# Redesigning a nanobody against a halobacterial output domain

The starting design is a 125-residue nanobody directed at a halobacterial output domain-containing protein from an unclassified Haladaptatus.

Target sequence: MHTTNSPHETTNGSRSGERISQRVVLAVANRADVQVNELPPLYDFLDPDALNAVVRSNDADLELSFSFAGYRVTVESDGTVQVRQEA

Starting nanobody: QVQLQESGGGLVQAGGSLRLSCAASGGTIIDYNMGWFRQAPGKEREFVAASRAGRDILYYADSVRGRFTISRDNAKNTVYLEMNSLKPEDTAVYYCAASTSKSFKPARPSNYDFWGQGTQVTVSS

Modelled complex:
């Protein structure tokens, strides 16, 4: 089941969905060179279940990909967020 | 009740490309979370990619990141898996699956209600 020797973290990091959504908004705002309040609401484009399916997945390392504010956003199981302009 | 039929599998050399199709009948793909899984001999069925119903949200296994793309054509009621930069490790029977789950867990086969019969992909070195 687990392929590492380390136990699971028990810190507030287990609420990573909320932290990841904040990272997404900040990463897009930074990439677009705007303030966070200038972006449309994230949850018009994404829901908490989608983030939880990636960051809480025990079955495989996954990547989530979605469109937000004209950017292609990817989120990996480890919480890594990448933002690319839509092609 | 939706029925799924995969096609497009075959033999390809490493580095090559294939596009798999999953044609749906008896229901419209718009209403379903759609996923691709694969199973190599002697291994458990593993998640490849999924597309969420009703939203532009895609999921990929890390092993296929950047190489595979899932997409939908609602007019043809068909889901695709474009596979590029194929490796011998991608050799497997590929299955299309559909889910009505509101709490969608894309990497869990038990989260999918309907399955196709599979199409063989073989990648030679």

Residues are numbered sequentially along each chain, not by an antibody scheme. All structures and effects on binding are computed with a model rather than measured.

The nanobody lies along a target strand, where its L58, Y60 and D62 form backbone hydrogen bonds with target S65, E63 and D61. From CDR2, I57 packs against target L46 and A50, and Y59 against target A50, V54 and L64. Binder F47 and A107 meet target L62. Salt bridges join binder R52 to target D47, D56 to target R72, R65 to target E63 and E76, and R108 to target D59.

Each mutant carries replacements in the nanobody and is compared with the reference, the best design so far.

## I57V and Y59S

Together, I57V and Y59S are predicted to weaken binding greatly. The mutant has no reliable pose. Both side chains shrink, and serine cannot cover target A50, V54 and L64 as a tyrosine ring does, so lost packing is a plausible cause.

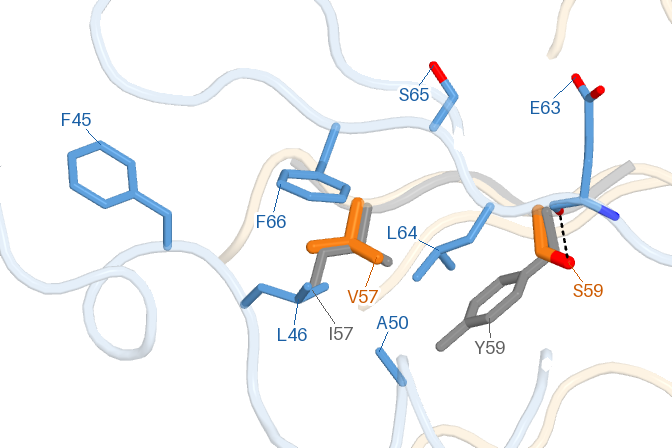
I57V and Y59S near target L46, A50 and L64, with old side chains gray, new ones orange and target residues blue. The close-ups each come from a single predicted structure, whose polar contacts are dashed; the text follows the consensus of the predictions, so the two can differ.

## R52N and F104V

The R52N, F104V mutant is a poorer predicted binder. Neutral N52 gives up the salt bridge to target D47, and binder P106 leaves target A53. In CDR3, V104 reaches target D49 where phenylalanine had no steady contact, but apparently does not compensate.

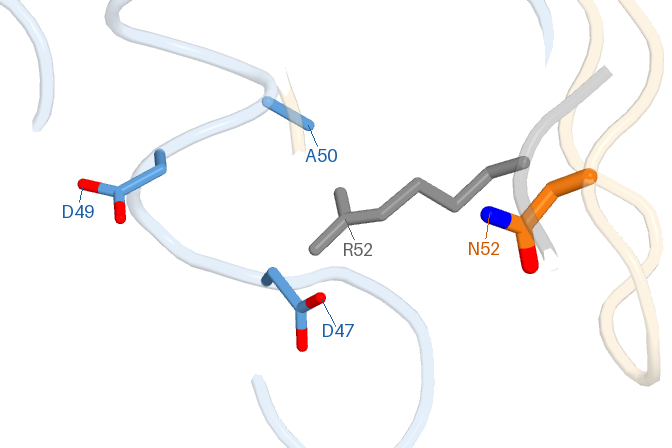
R52N beside target D47, D49 and A50.

## L58S and P106I

Predicted binding weakens with L58S and P106I. Serine keeps the backbone pairing with target S65 and adds a hydrogen bond. I106 loses proline's contact with target A53 and only grazes target L62, while binder F104 takes over A53. Removing the rigid proline may unsettle CDR3.

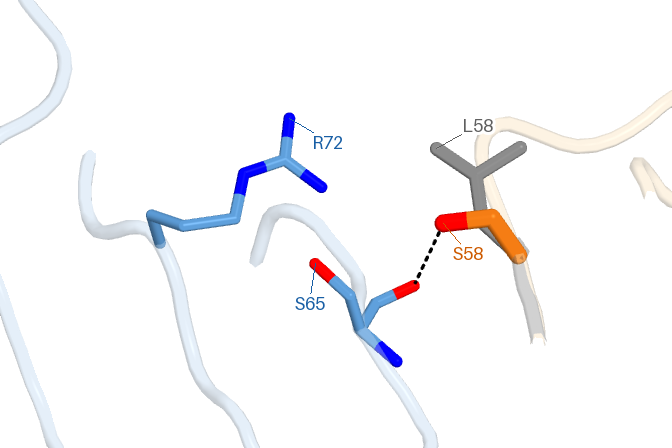
L58S beside target S65 and R72.

## R52N and D56Y

Combining R52N with D56Y gives a much poorer predicted binder, with no dependable pose. Neither new side chain is charged, so the salt bridges to target D47 and R72 cannot form. Their joint loss may explain the decline.

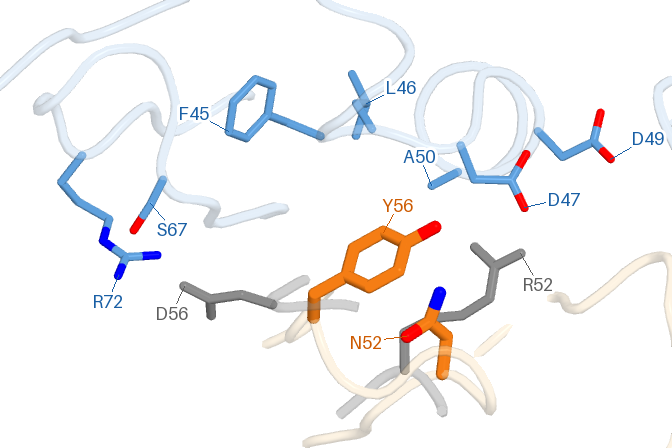
D56Y and R52N with target D47, S67 and R72.

## Y59P and R108I

Y59P with R108I is predicted to weaken binding sharply, and the placement becomes uncertain. Proline removes the aromatic ring and could distort the paired strand, while isoleucine cannot form a salt bridge with target D59.

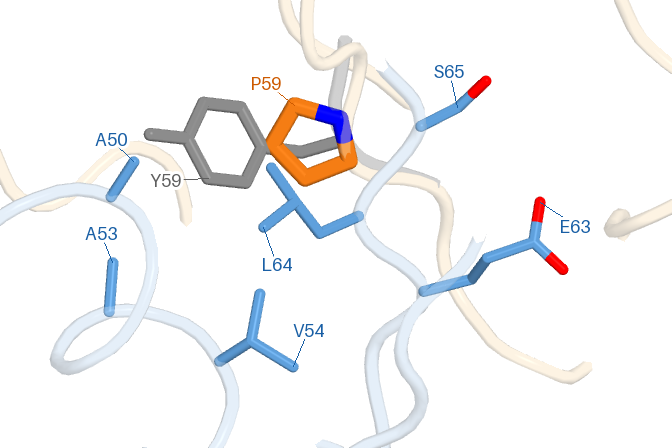
Y59P overlaid on the reference pose, near target A50, V54 and L64.

## L58K and Y59P

The L58K, Y59P mutant is a far poorer predicted binder. No convincing pose emerges. Lysine puts positive charge near target R72, but the proline shared with the previous mutant makes position 59 the stronger suspect.

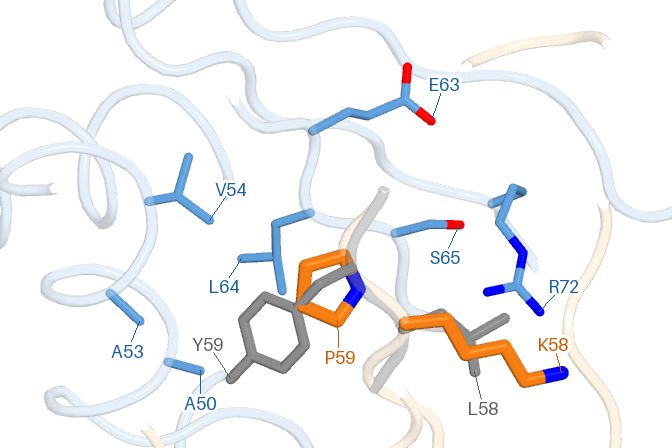
Y59P and L58K overlaid on the reference pose, near target V54, L64, S65 and R72.

## I57L and Y59D

Predicted binding falls steeply with I57L and Y59D. The model finds no trustworthy pose. Leucine changes the branching beside target L46, and aspartate would put a charge against nonpolar target V54 and L64, which is probably costly.

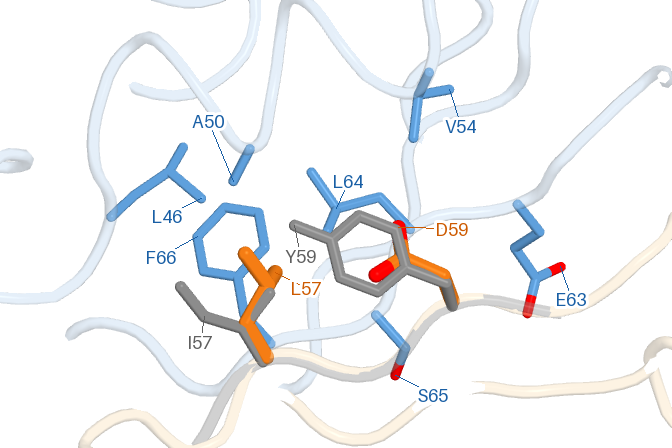
I57L and Y59D overlaid on the reference pose, near target L46, V54 and L64.

## D56G and I57L

D56G and I57L make a much poorer predicted binder. The pose is unresolved even with Y59 intact. Glycine removes the charge paired with target R72 and may loosen the backbone, although leucine's shape could also contribute.

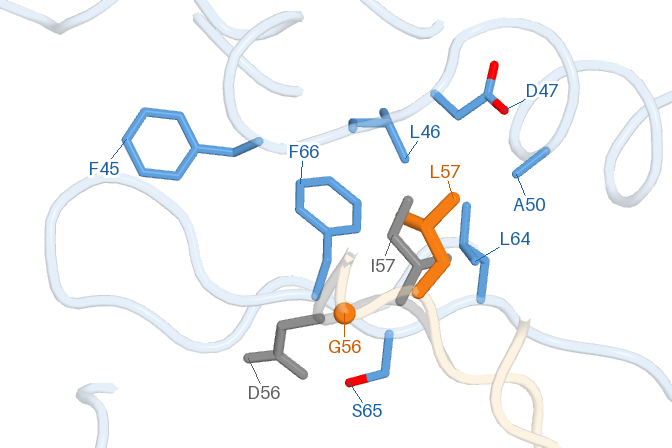
I57L and D56G near target L46, A50 and F66.

## I57K and Y59I

Introducing I57K and Y59I is predicted to weaken binding severely, leaving no credible pose. Lysine brings charge to the nonpolar patch at target L46 and A50. Isoleucine remains hydrophobic but lacks tyrosine's reach and flat face.

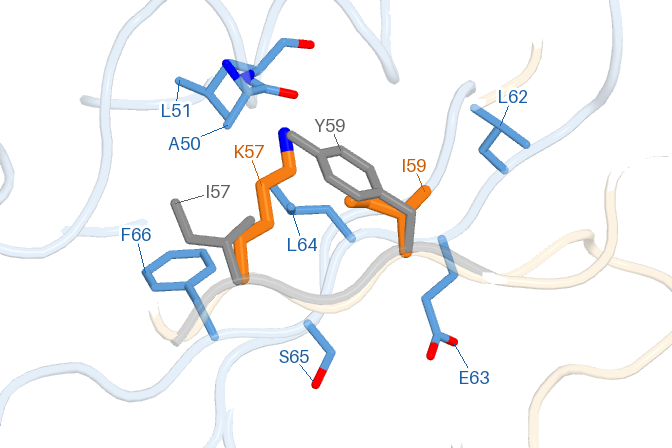
I57K and Y59I overlaid on the reference pose, near target A50, L64 and F66.

## R52K and R55Y

With R52K and R55Y, the nanobody is a poorer predicted binder. Lysine preserves the salt bridge to target D47. Tyrosine packs against D47 too, but loses arginine's hydrogen bond to the target D44 backbone. Binder I57 gains target L64 as P106 loses target A53. These exchanges point to no single cause.

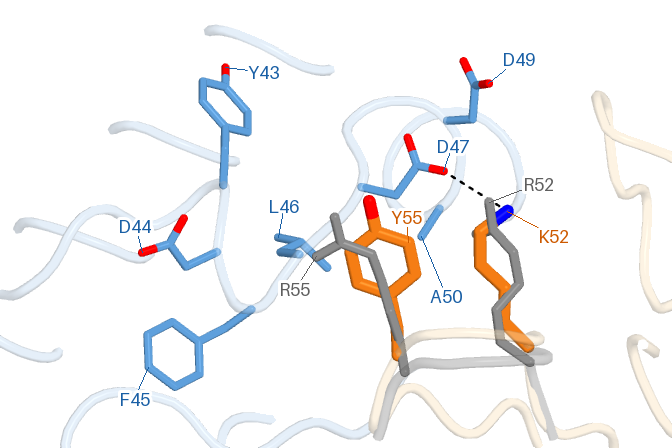
R55Y and R52K beside target D44, F45 and D47.

## I29V and I57V

I29V and I57V are predicted to strengthen binding, and this mutant becomes the reference. Position 29, in CDR1, has no steady target contact before or after. V57 keeps target L46 but releases A50, while binder Y59 and P106 lose target A50 and A53, respectively.

Binder R55 gains packing against target F45 and a salt bridge to target D47, so the smaller valine may let CDR2 settle differently. Its tolerance here also suggests that Y59S was the main liability in the first mutant.

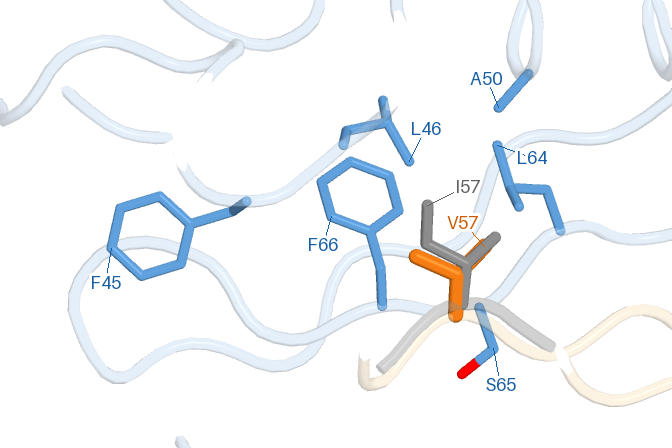
I57V near target F45, L46 and A50.

## R55F and R108Y

R55F and R108Y leave predicted binding essentially unchanged, so the reference stays. F55 packs against target F45, L46 and D47, perhaps offsetting arginine's lost hydrogen bond and salt bridge. Y108 gives up the bridge to target D59 and only brushes target N58. Binder V57 gains target L64, while Y59 loses target V54.

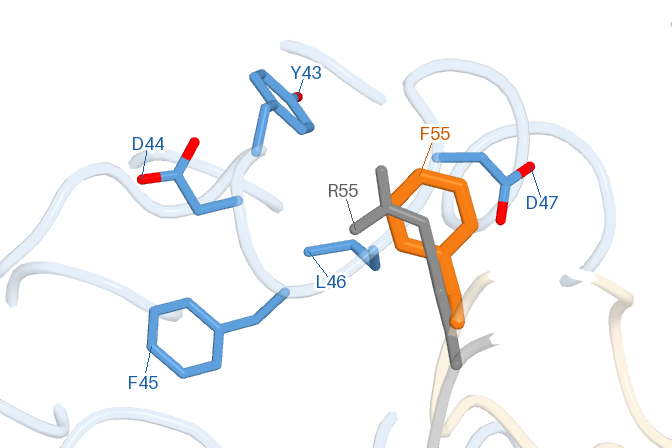
R55F beside target F45, L46 and D47.

## R55E and V57L

The R55E, V57L mutant is a far poorer predicted binder. E55 keeps none of arginine's contacts, possibly because the acidic target D44 and D47 repel it. L57 retains target L46 and adds F66, so extra packing alone is evidently insufficient.

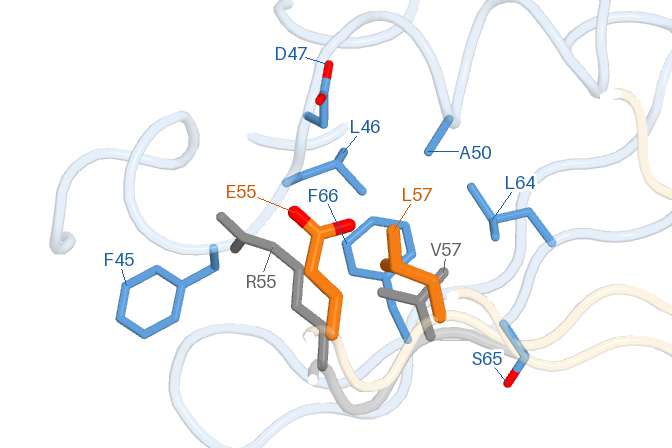
V57L and R55E near target L46, D47 and F66.

## R52Q and F104L

R52Q and F104L yield a better predicted binder, which becomes the reference. Where phenylalanine only grazed target A53, L104 packs against target D47, D49 and A50. Q52 has no steady contact, and binder positions 52 and 55 both lose their salt bridges to target D47. Those bridges are thus dispensable here, perhaps because leucine fits the start of the target helix well.

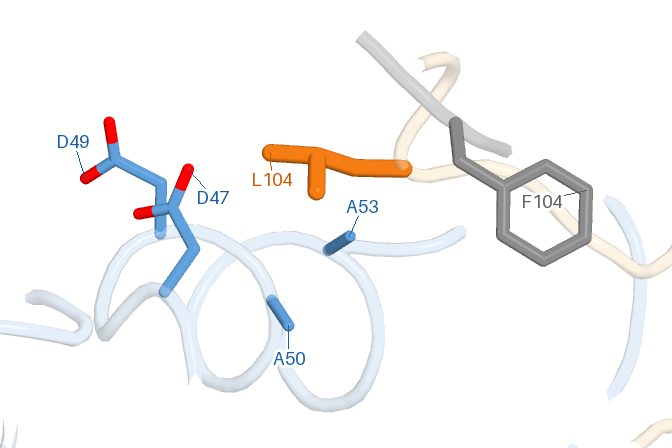
F104L beside target D47, D49, A50 and A53.

## L104F and R108A

L104F with R108A is predicted to weaken binding. The restored phenylalanine loses leucine's hold on target D47, D49 and A50, and alanine loses the salt bridge to target D59. The result fits a useful role for leucine, without separating the two losses.

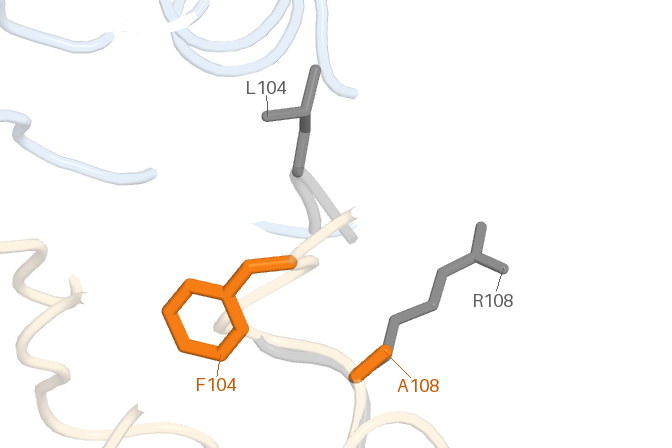
L104F and R108A, with the reference overlaid on the mutant's pose and no target residue close enough to draw.

## R55N and L104I

Predicted binding is much weaker with R55N and L104I. The shorter N55 loses packing against target F45 and L46, along with arginine's backbone hydrogen bond, by now to target Y43. I104 keeps target D49 but trades D47 and A50 for A53. Binder D56 loses its backbone pairing with target S67, though another hydrogen bond forms, and A107 leaves target L62, suggesting a wider shift.

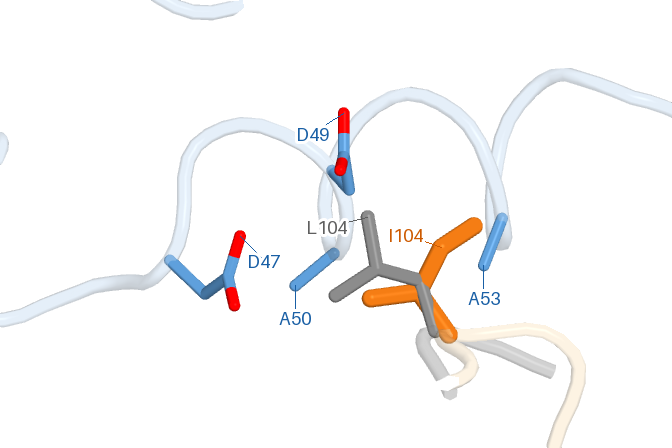
L104I beside target D47, D49, A50 and A53.

## G54R and K105R

G54R and K105R are predicted to strengthen binding, making this mutant the reference. Position 54 has no steady target contact as either residue, and R105 just reaches target D59, where lysine made no lasting contact. Added positive charge may suit this acidic surface, but the contacts explain little of the gain.

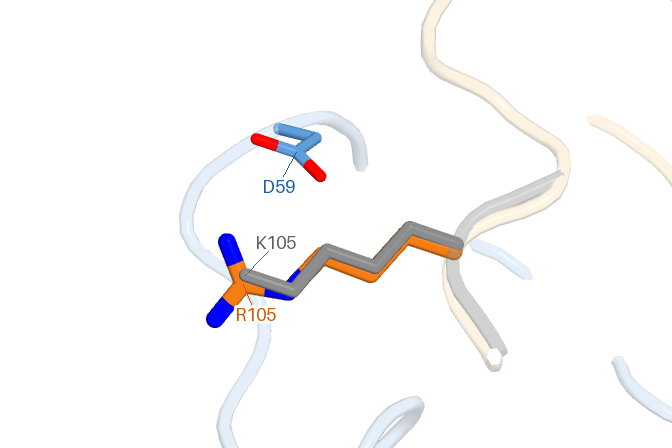
K105R near target D59.

## What this target asks of a binder

The best design carries I29V, R52Q, G54R, I57V, F104L and K105R. It is a far better predicted binder than the start, with a confidently modelled interface.

Final nanobody: QVQLQESGGGLVQAGGSLRLSCAASGGTVIDYNMGWFRQAPGKEREFVAASQARRDVLYYADSVRGRFTISRDNAKNTVYLEMNSLKPEDTAVYYCAASTSKSLRPARPSNYDFWGQGTQVTVSS

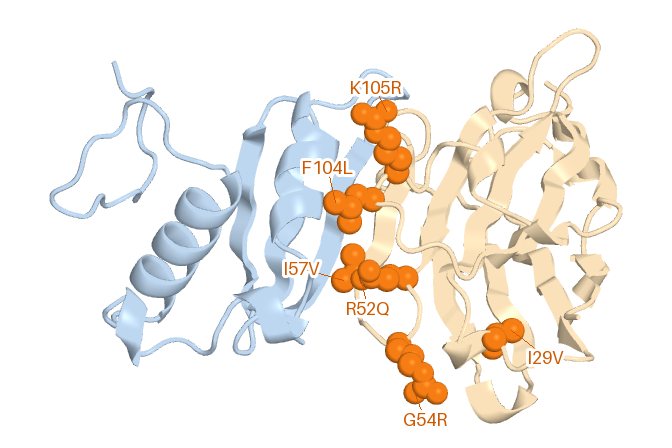
The whole final complex, with the target pale blue, the binder pale orange and side chains that differ from the start as orange spheres.

The predictions favor a nanobody that keeps its backbone pairing through positions 56, 58, 60 and 62 with target S67, S65, E63 and D61. Nonpolar contacts flank this pairing: binder Y59 against target V54 and L64, a compact V57 against target L64, and F47 and A107 against target L62. Position 55 suits a large side chain, preferably arginine, that lies against target F45 and L46. Position 104 favors leucine against target D47, D49 and A50.

Complementary charges complete the modelled interface, with binder D56 facing target R72, R65 facing target E63 and E76, and R108 facing target D59. Position 52 need not be charged when L104 is present.

The predictions argue against replacing binder Y59 or D56, using leucine or lysine at 57, or placing a short polar or acidic residue at 55. Because replacements always came in pairs, these preferences are inferences from the pattern across mutants.